# Tuning a nanobody against a Pseudomonas putative quinol monooxygenase

Target sequence: MNSTHLTVIRAQSDCAERLGVRLHDLLAPARAQAGCLGFEIRQAADDPMAWWLSGTWGSPGAMQQYFAAPWLQRVLDQALAEGLIGSLACPEQAA

Starting nanobody (VHH): QVQLQESGGGLVQAGGSLRLSCAVSGSGLIIINVDWYRQAPGKQRELVASLFFYWITRYADSVKGRFTITRDNAKNTVYLQMNSLKPEDTAVYYCHANIFLDGSDTGFKNYWGQGTQVTVSS

Co-folded model of the target and the binder:
């Protein structure tokens, strides 16, 4: 049973492009992880400060491994240390 | 079904400490991010602390250095340690979480607790 998790990461002022570059470092390791059925990073069309991460996982265990992944932590910690992230949120998903 | 229940609120003198708990009921839960919000009378609800992706903590400027958010995954419980409390911290405190119920096809949903009152006397 497939599960999709959405994350919105909003950039600090004037950091949208730099944030996008850092977040794209997630693509290869996420897509290579066992149980990943898809992983996408998109800049919101109506809000260039907002970056959407969308991961689809084949099991709850695969999702939990993603959330705990050291490569995810390294990329996000780097973006935070560079002052690129204004906020993070997980939007609700429609049934 | 998923329910969030806050506890640990009460009356405390300025300079004191409280630890709030948010117990998440349900089985097979994946709790990704947890937030604490507060709402003082006549004011809008404001974000106080956030624990995102198990390790990313964010705090409102008014509470940095005084409040700490943590979680205990074995107990499905989230904590807010509040030190050096000020009268301005008086509010109803709400937990909020993004939760997936294993075996559900509803996806991740955001849930709110009912709130716990914190009153800090001068």
């Amino acid at each position: 049973m497939n599960s999709t998790h959405l994350t919105v990461i909003r950039a600090q002022s004037d950091c949208a492009e730099r944030l996008g570059v850092r977040l794209h470092d997630l693509l290869a390791p996420a897509r290579a992880q066992a149980g990943c059925l898809g992983f996408e990073i998109r800049q919101a069309a109506d809000d260039p400060m907002a970056w959407w991460l969308s991961g689809t996982w084949g099991s709850p265990g695969a999702m939990q491994q993603y959330f705990a992944a050291p490569w995810l932590q390294r990329v996000l910690d780097q973006a935070l240390a560079e002052g690129l992230i204004g906020s993070l949120a997980c939007p609700e998903q429609a049934a | 079904q998923v329910q969030l229940q806050e506890s640990g609120g009460g009356l405390v003198q300025a300079g004191g400490s409280l630890r709030l708990s948010c117990a998440v009921s349900g089985s097979g839960l994946i709790i990704i991010n947890v937030d604490w919000y507060r709402q003082a009378p006549g004011k809008q609800r404001e974000l106080v602390a956030s624990l995102f992706f198990y390790w990313i903590t964010r705090y409102a400027d008014s509470v940095k250095g005084r409040f700490t958010i943590t979680r205990d995954n074995a107990k499905n419980t989230v904590y807010l340690q509040m030190n050096s409390l000020k009268p301005e911290d008086t509010a109803v405190y709400y937990c909020h979480a993004n939760i997936f119920l294993d075996g559900s096809d509803t996806g991740f949903k955001n849930y709110w607790g009912q709130g716990t009152q914190v009153t800090v006397s001068s």

The site on this putative quinol monooxygenase combined a helical face, spanning P60 to L80, with strand residues around H5 and L88 and the C-terminal stretch from C90 to A95. The nanobody reached it with all three CDR loops. Residues are numbered sequentially along each chain, without an antibody scheme, and every mutation is in the nanobody. All structures and binding outcomes here are computational estimates, and none was measured.

## I56F and R58W

Together, I56F and R58W were expected to leave binding about the same, so the starting design stayed. In CDR2, F56 kept isoleucine's contacts with target L76, L80 and L88 and added I85. W58 only grazed target G86, giving up arginine's hydrogen bond to that backbone and its contact with L80. Gains and losses may have cancelled.

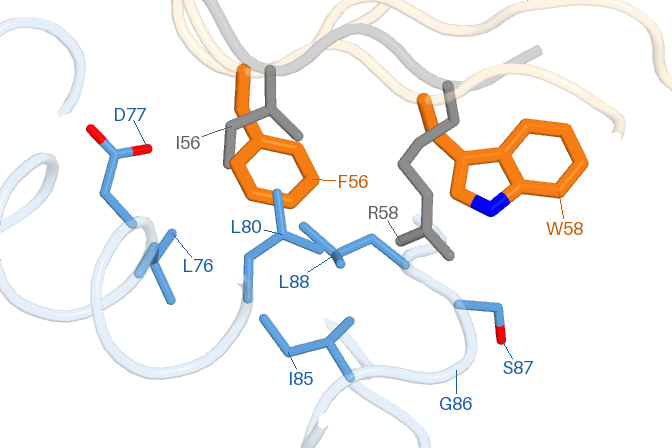
I56F and R58W near target L76, L80, I85, G86 and L88, with old side chains gray, new ones orange and target residues blue. Dashes in these pictures mark polar contacts in a single prediction; a bond that most other predictions lack is treated as absent in the text.

## N98L and F108L

The CDR3 pair N98L and F108L was expected to hurt badly and was dropped. Leucine at 98 could not make asparagine's hydrogen bond to target H5. F108 had rested against target H5, M63 and F67 and formed a backbone hydrogen bond with Q93, whereas L108 merely skimmed the C-terminal stretch. Both mutations loosened the hold around target H5, a plausible cause.

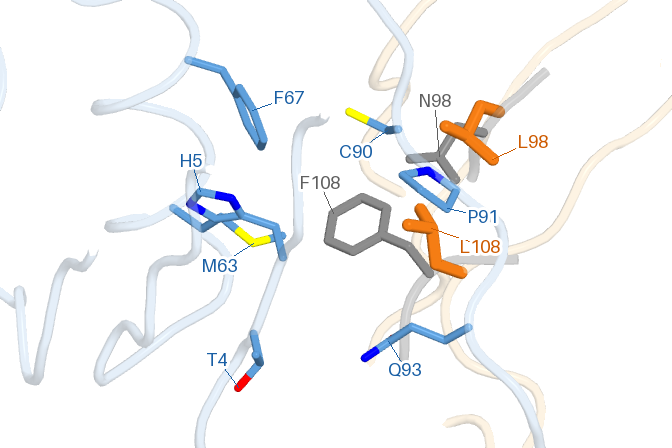
F108L and N98L beside target H5, M63, F67, C90 and Q93.

## I32R and I56E

I32R with I56E was expected to hurt severely and was discarded. The variant could not be placed reliably on the target. I32, in CDR1, had lain against target H5 and F67, and I56 against L76, L80 and L88. Burying charges on these largely nonpolar surfaces was probably costly.

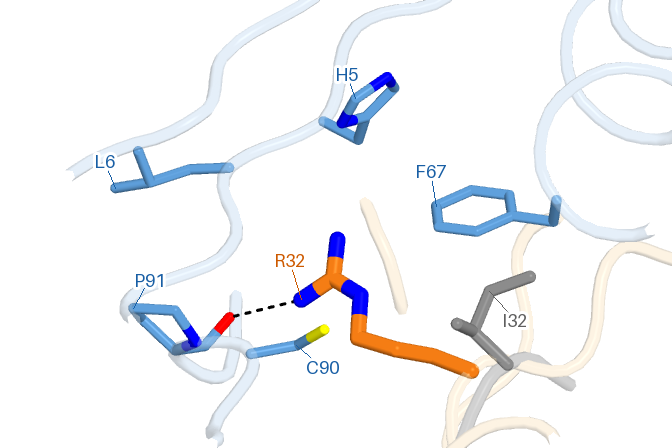
I32R near target H5, F67 and C90.

## W55S and D105S

W55S and D105S were expected to help, and this variant became the best design so far. W55 had covered target L72, Q73 and L76 and hydrogen-bonded to D77. The much smaller serine hydrogen-bonded to target Q73 instead, while nanobody Y54 gained a hydrogen bond to target Q64. Removing the bulky ring may have let CDR2 settle differently. Position 105 hardly met the target before or after, although its contribution could not be separated.

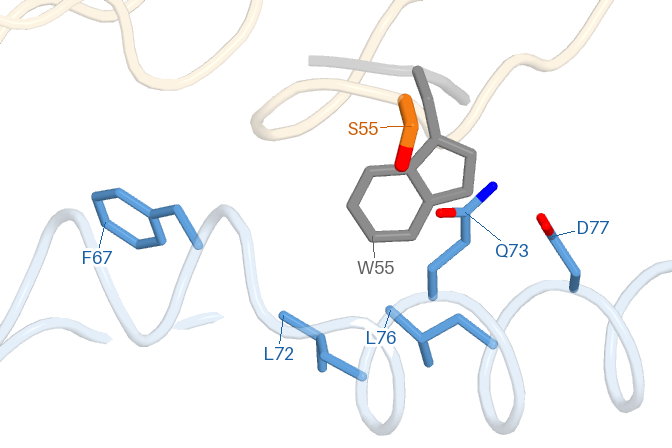
W55S beside target L72, Q73, L76 and D77.

## F52L and I56V

A large loss was expected from F52L with I56V, so neither was kept. F52 had lain across target L88, A89 and C90, but leucine found no lasting contact. V56 touched target Q73 and L76 just as isoleucine had. The contacts pointed to the missing ring at 52, whose broad face probably suited that strand.

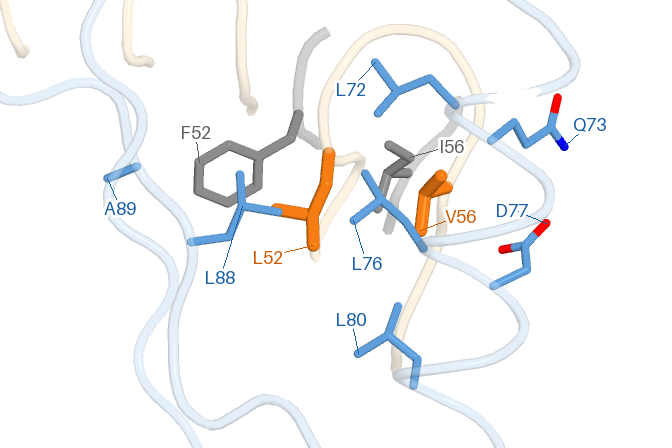
I56V and F52L near target Q73, L76, L88 and A89.

## Y54R and R58L

The combination of Y54R and R58L was expected to help and was carried forward. R54 lost tyrosine's hydrogen bond to target Q64 but bonded to the backbone at F67 and A68. L58 traded arginine's bonds to the target backbone at I85 and G86 for contact with S87 and L88, while keeping L80. Leucine plausibly suited those nonpolar neighbors. Nanobody S55 also gained a backbone hydrogen bond to target Q73.

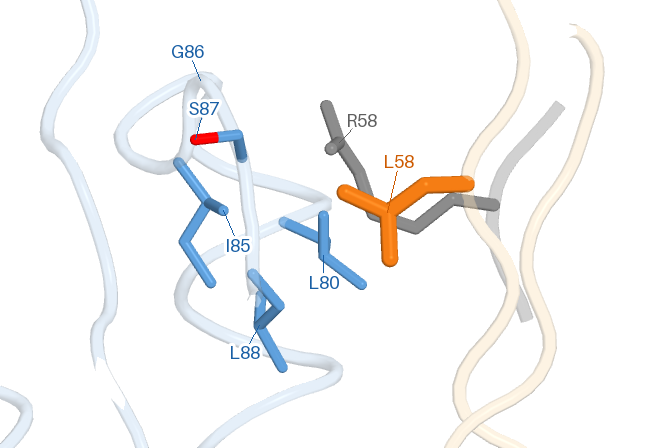
R58L near target L80, I85, G86, S87 and L88.

## N33F and G107F

Introducing N33F and G107F was expected to hurt, and the best design so far stood. F33 made fuller contact with target C90, while F107, like the glycine, only brushed Q93 to A95. Nanobody L58 lost touch with target S87. These small shifts did not clearly explain the decline.

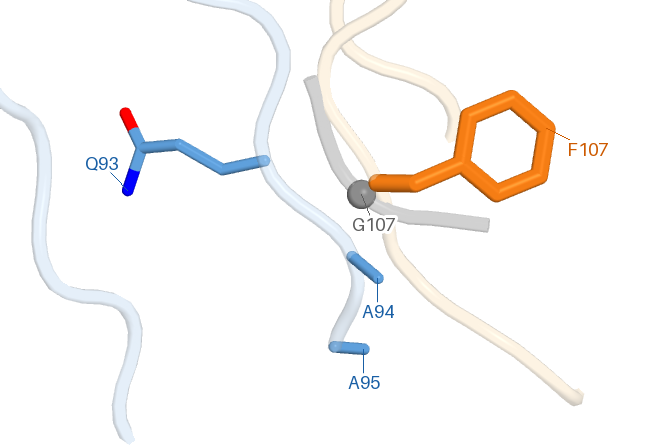
G107F alongside target Q93, A94 and A95.

## I56Y and T106V

I56Y plus T106V was expected to hurt considerably and was set aside. Y56 hydrogen-bonded to the backbone of target L76 and reached D77 and L88, while position 106 stayed peripheral. However, nanobody R54 and S55 lost their backbone bonds to target F67 and Q73. In this version of CDR2, tyrosine may have made its contacts by displacing its neighbors.

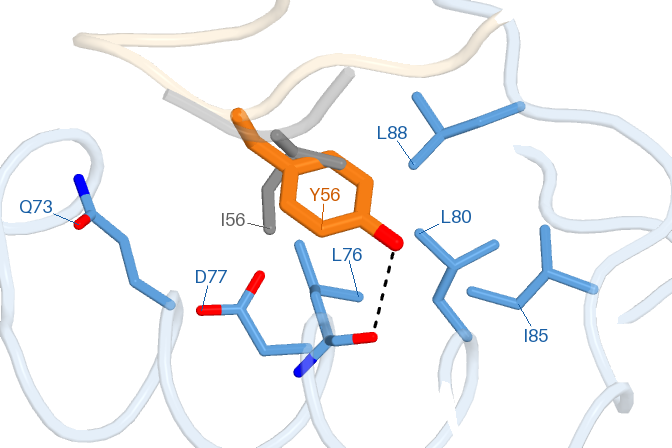
I56Y among target Q73, L76, D77 and L88.

## I30A and N98D

With I30A and N98D, the expected harm was large, and both were rejected. I30 had spanned target P60, Q64 and F67, but alanine reached only Q64. D98 added a hydrogen bond to the backbone of target C90, while nanobody I32 lost target H5 and C90. Thinner CDR1 packing, a charge in the interface, or both could have been responsible.

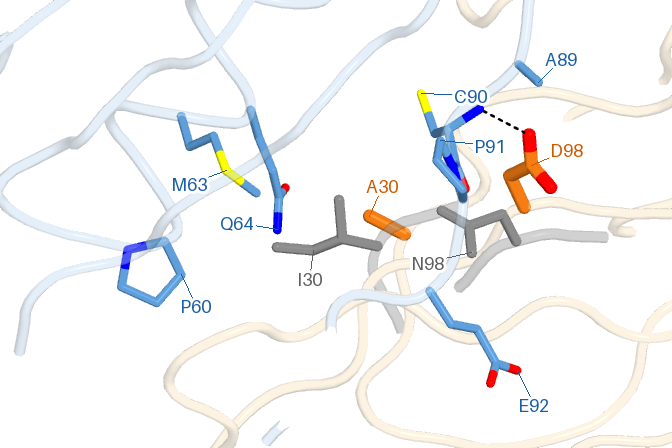
I30A and N98D near target P60, Q64 and C90.

## I30V and F100G

Pairing I30V with F100G was expected to hurt, so the variant was not adopted. V30 held target Q64 and F67 but lost P60. Glycine at 100 gave up phenylalanine's contacts with target P60 and M63, and nanobody D102 also left P60. Uncovering this nonpolar end of the helix was the likely cost.

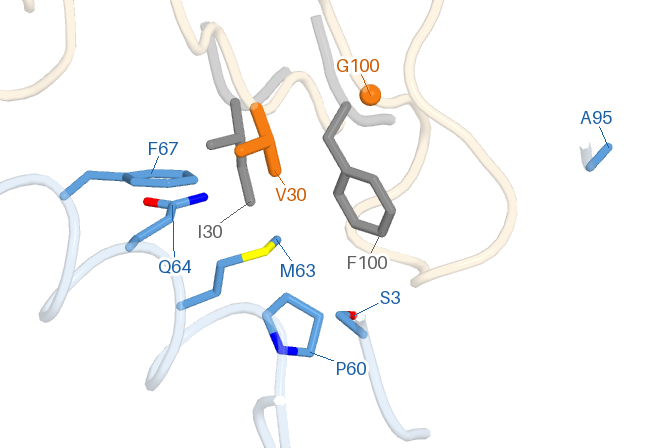
I30V and F100G near target P60, M63, Q64 and F67.

## L58E and S104A

L58E and S104A were expected to hurt greatly and went no further. No dependable bound arrangement emerged. S104 had scarcely reached target A95, whereas L58 had sat against L80, S87 and L88. A carboxylate beside those leucines was the more probable problem.

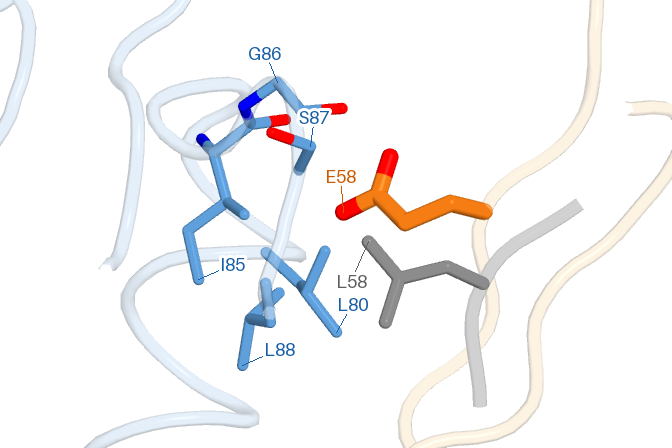
L58E near target L80, S87 and L88.

## R54V and F100G

R54V together with F100G was expected to hurt sharply and was not retained. V54 still touched target A68, but the bonds to the F67 and A68 backbone disappeared, as did the backbone bond from nanobody S55 to target Q73. G100 again left target P60 and M63. Branched valine may have shifted the CDR2 backbone, compounding the loss in CDR3.

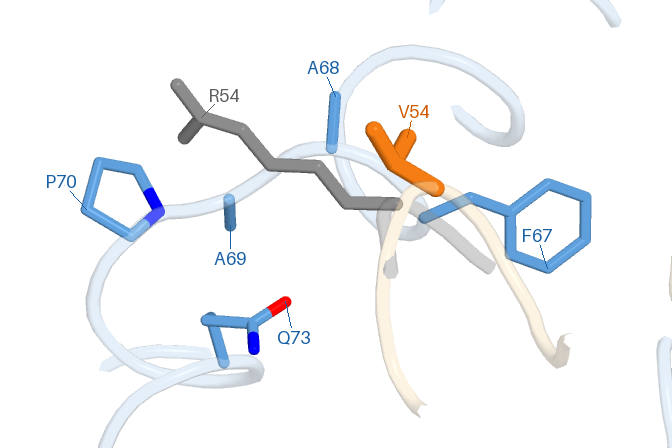
R54V beside target F67, A68 and Q73.

## I56V and D102P

I56V combined with D102P was expected to help, giving a new best design so far. V56 still met target Q73 and L76, and P102 still met P60, so the contacts did not explain the gain. Proline may have stiffened CDR3 or spared it a charge beside a nonpolar residue. Valine's acceptance here also strengthened the suspicion that F52L had driven the earlier loss.

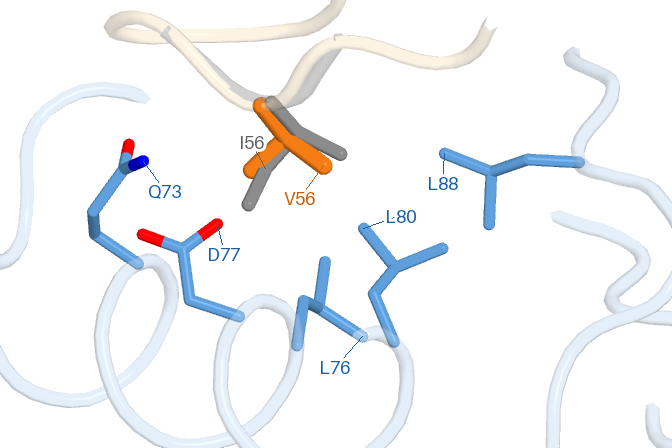
I56V near target Q73 and L76.

## G107Y and F108Y

The tyrosines of G107Y and F108Y were expected to hurt and were left out. Y107 reached target M1. Y108 preserved phenylalanine's contacts and added a hydrogen bond to the backbone of target T4, so lost contacts could not account for the result. As in the G107F variant, replacing a flexible glycine may have strained the loop.

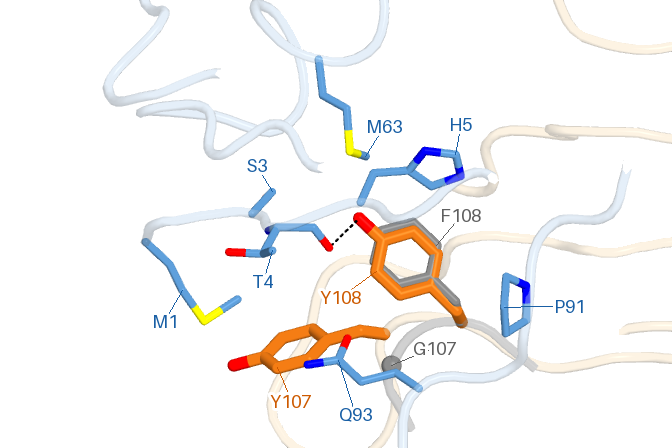
F108Y and G107Y near target M1, T4, H5, M63 and Q93.

## F52K and S55D

Heavy damage to binding was expected from F52K and S55D, which were discarded. The model gave no trustworthy position for this variant. Lysine replaced the ring lying on target L88, A89 and C90, and aspartate replaced the serine bonded to Q73. Either charge could have been poorly accommodated.

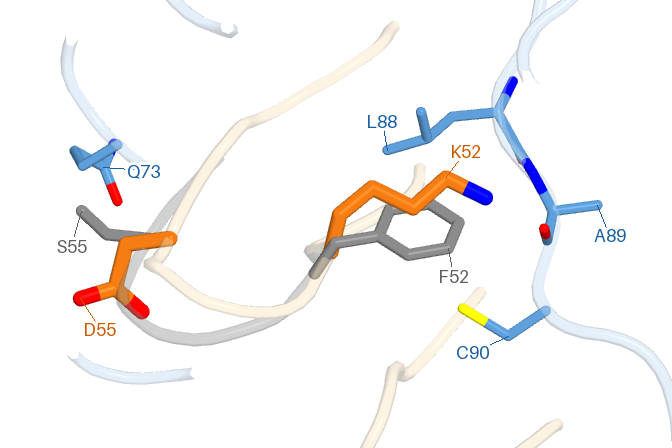
F52K and S55D, laid onto the earlier design's pose, near target Q73, L88, A89 and C90.

## F53M and S105G

F53M with S105G was expected to hurt substantially, leaving the best design so far unchanged. F53 had bridged target H5 and C90 on one side and F67, L72 and L76 on the other. Methionine kept F67 and L72 and found Y66, but lost the rest. Position 105 remained marginal, so the broken bridge was the likelier cause.

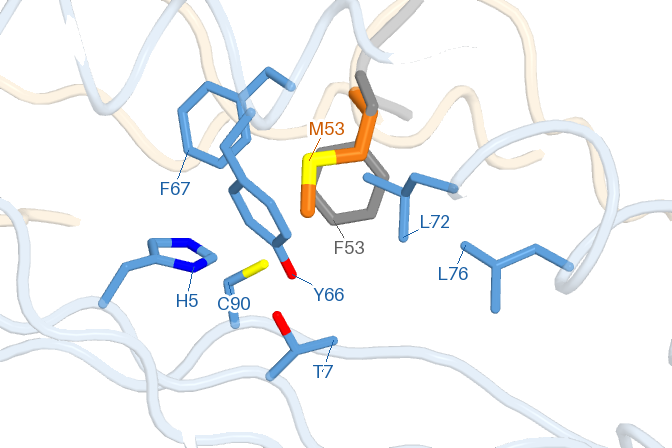
F53M among target H5, Y66, F67, L72, L76 and C90.

## F53Y and P102I

F53Y and P102I were expected to hurt markedly, and neither was taken up. Y53 hydrogen-bonded to target T7 and kept the helical contacts, but lost H5 and C90, as methionine had. I102 still touched target P60. The hydroxyl may have repositioned the ring, and losing proline's rigidity may also have mattered.

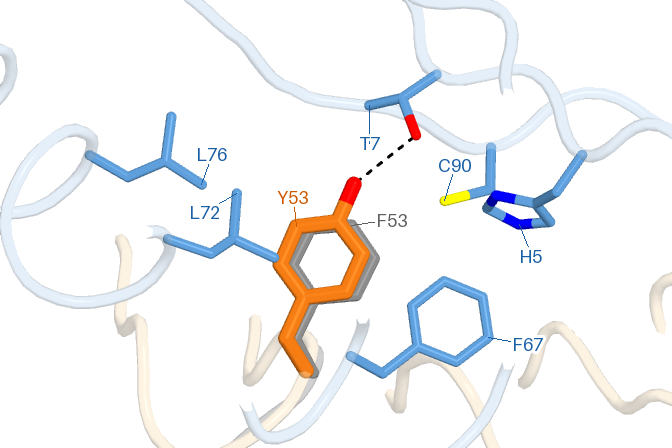
F53Y among target H5, T7, F67, L72, L76 and C90.

## F52G and R54F

The variant carrying F52G and R54F was expected to hurt a great deal and was dropped. Its placement on the target was too uncertain to interpret. Glycine removed the side chain that had covered target L88 to C90, while phenylalanine replaced the arginine at F67 and A68. The result fitted a need for the ring at 52, although R54F could have contributed.

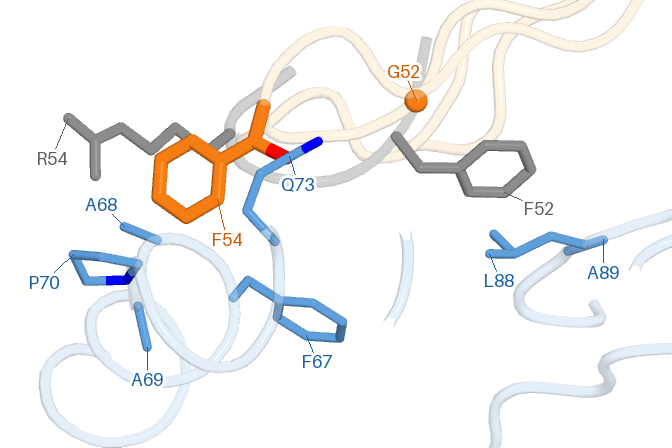
R54F and F52G near target F67, A68, L88 and A89.

## The final design

The best design overall carried Y54R, W55S, I56V, R58L, D102P and D105S. It was predicted to bind far better than the starting nanobody, with a confidently modelled interface.

Final sequence: QVQLQESGGGLVQAGGSLRLSCAVSGSGLIIINVDWYRQAPGKQRELVASLFFRSVTLYADSVKGRFTITRDNAKNTVYLQMNSLKPEDTAVYYCHANIFLPGSSTGFKNYWGQGTQVTVSS

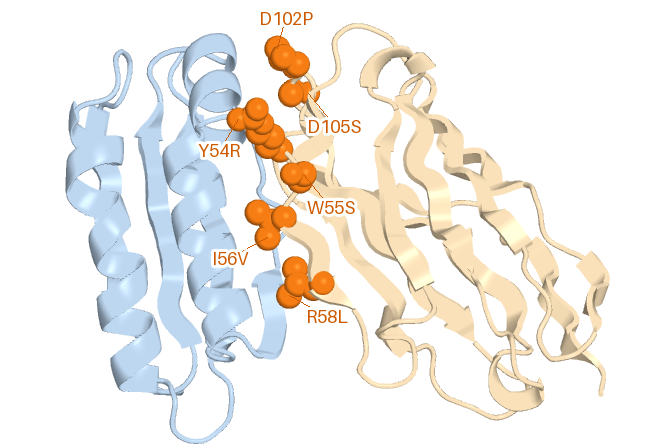
The whole final complex, with the target pale blue, the nanobody pale orange and the side chains that differ from the start as orange spheres.

## What this target wants from a binder

Because mutations came in pairs, preferences at single positions are inferences. The predictions favored a nonpolar core, with nanobody F52 on target L88 to C90, F53 between target H5, C90 and the helical face, and F108 on target H5 and M63. Around it, they favored keeping isoleucine at nanobody positions 30 and 32, near target F67, and phenylalanine at 100, against target M63.

In the rest of CDR2, the favored pattern was arginine at 54 with a backbone bond to target F67, a small polar serine at 55 for target Q73, a compact aliphatic residue at 56 for target L76, and leucine at 58 for target L80 and L88. In CDR3, it included proline at 102 beside target P60, glycine at 107, and backbone bonds from F108 and N110 to target Q93 and E92.

The predictions argued against shrinking the core rings, placing new charges on the nonpolar patches, and adding bulk at 107. Variants that gained a hydrogen bond through tyrosine at 53, 56 or 108 all fared worse, so the predictions favored preserving the overall fit over adding a single polar contact.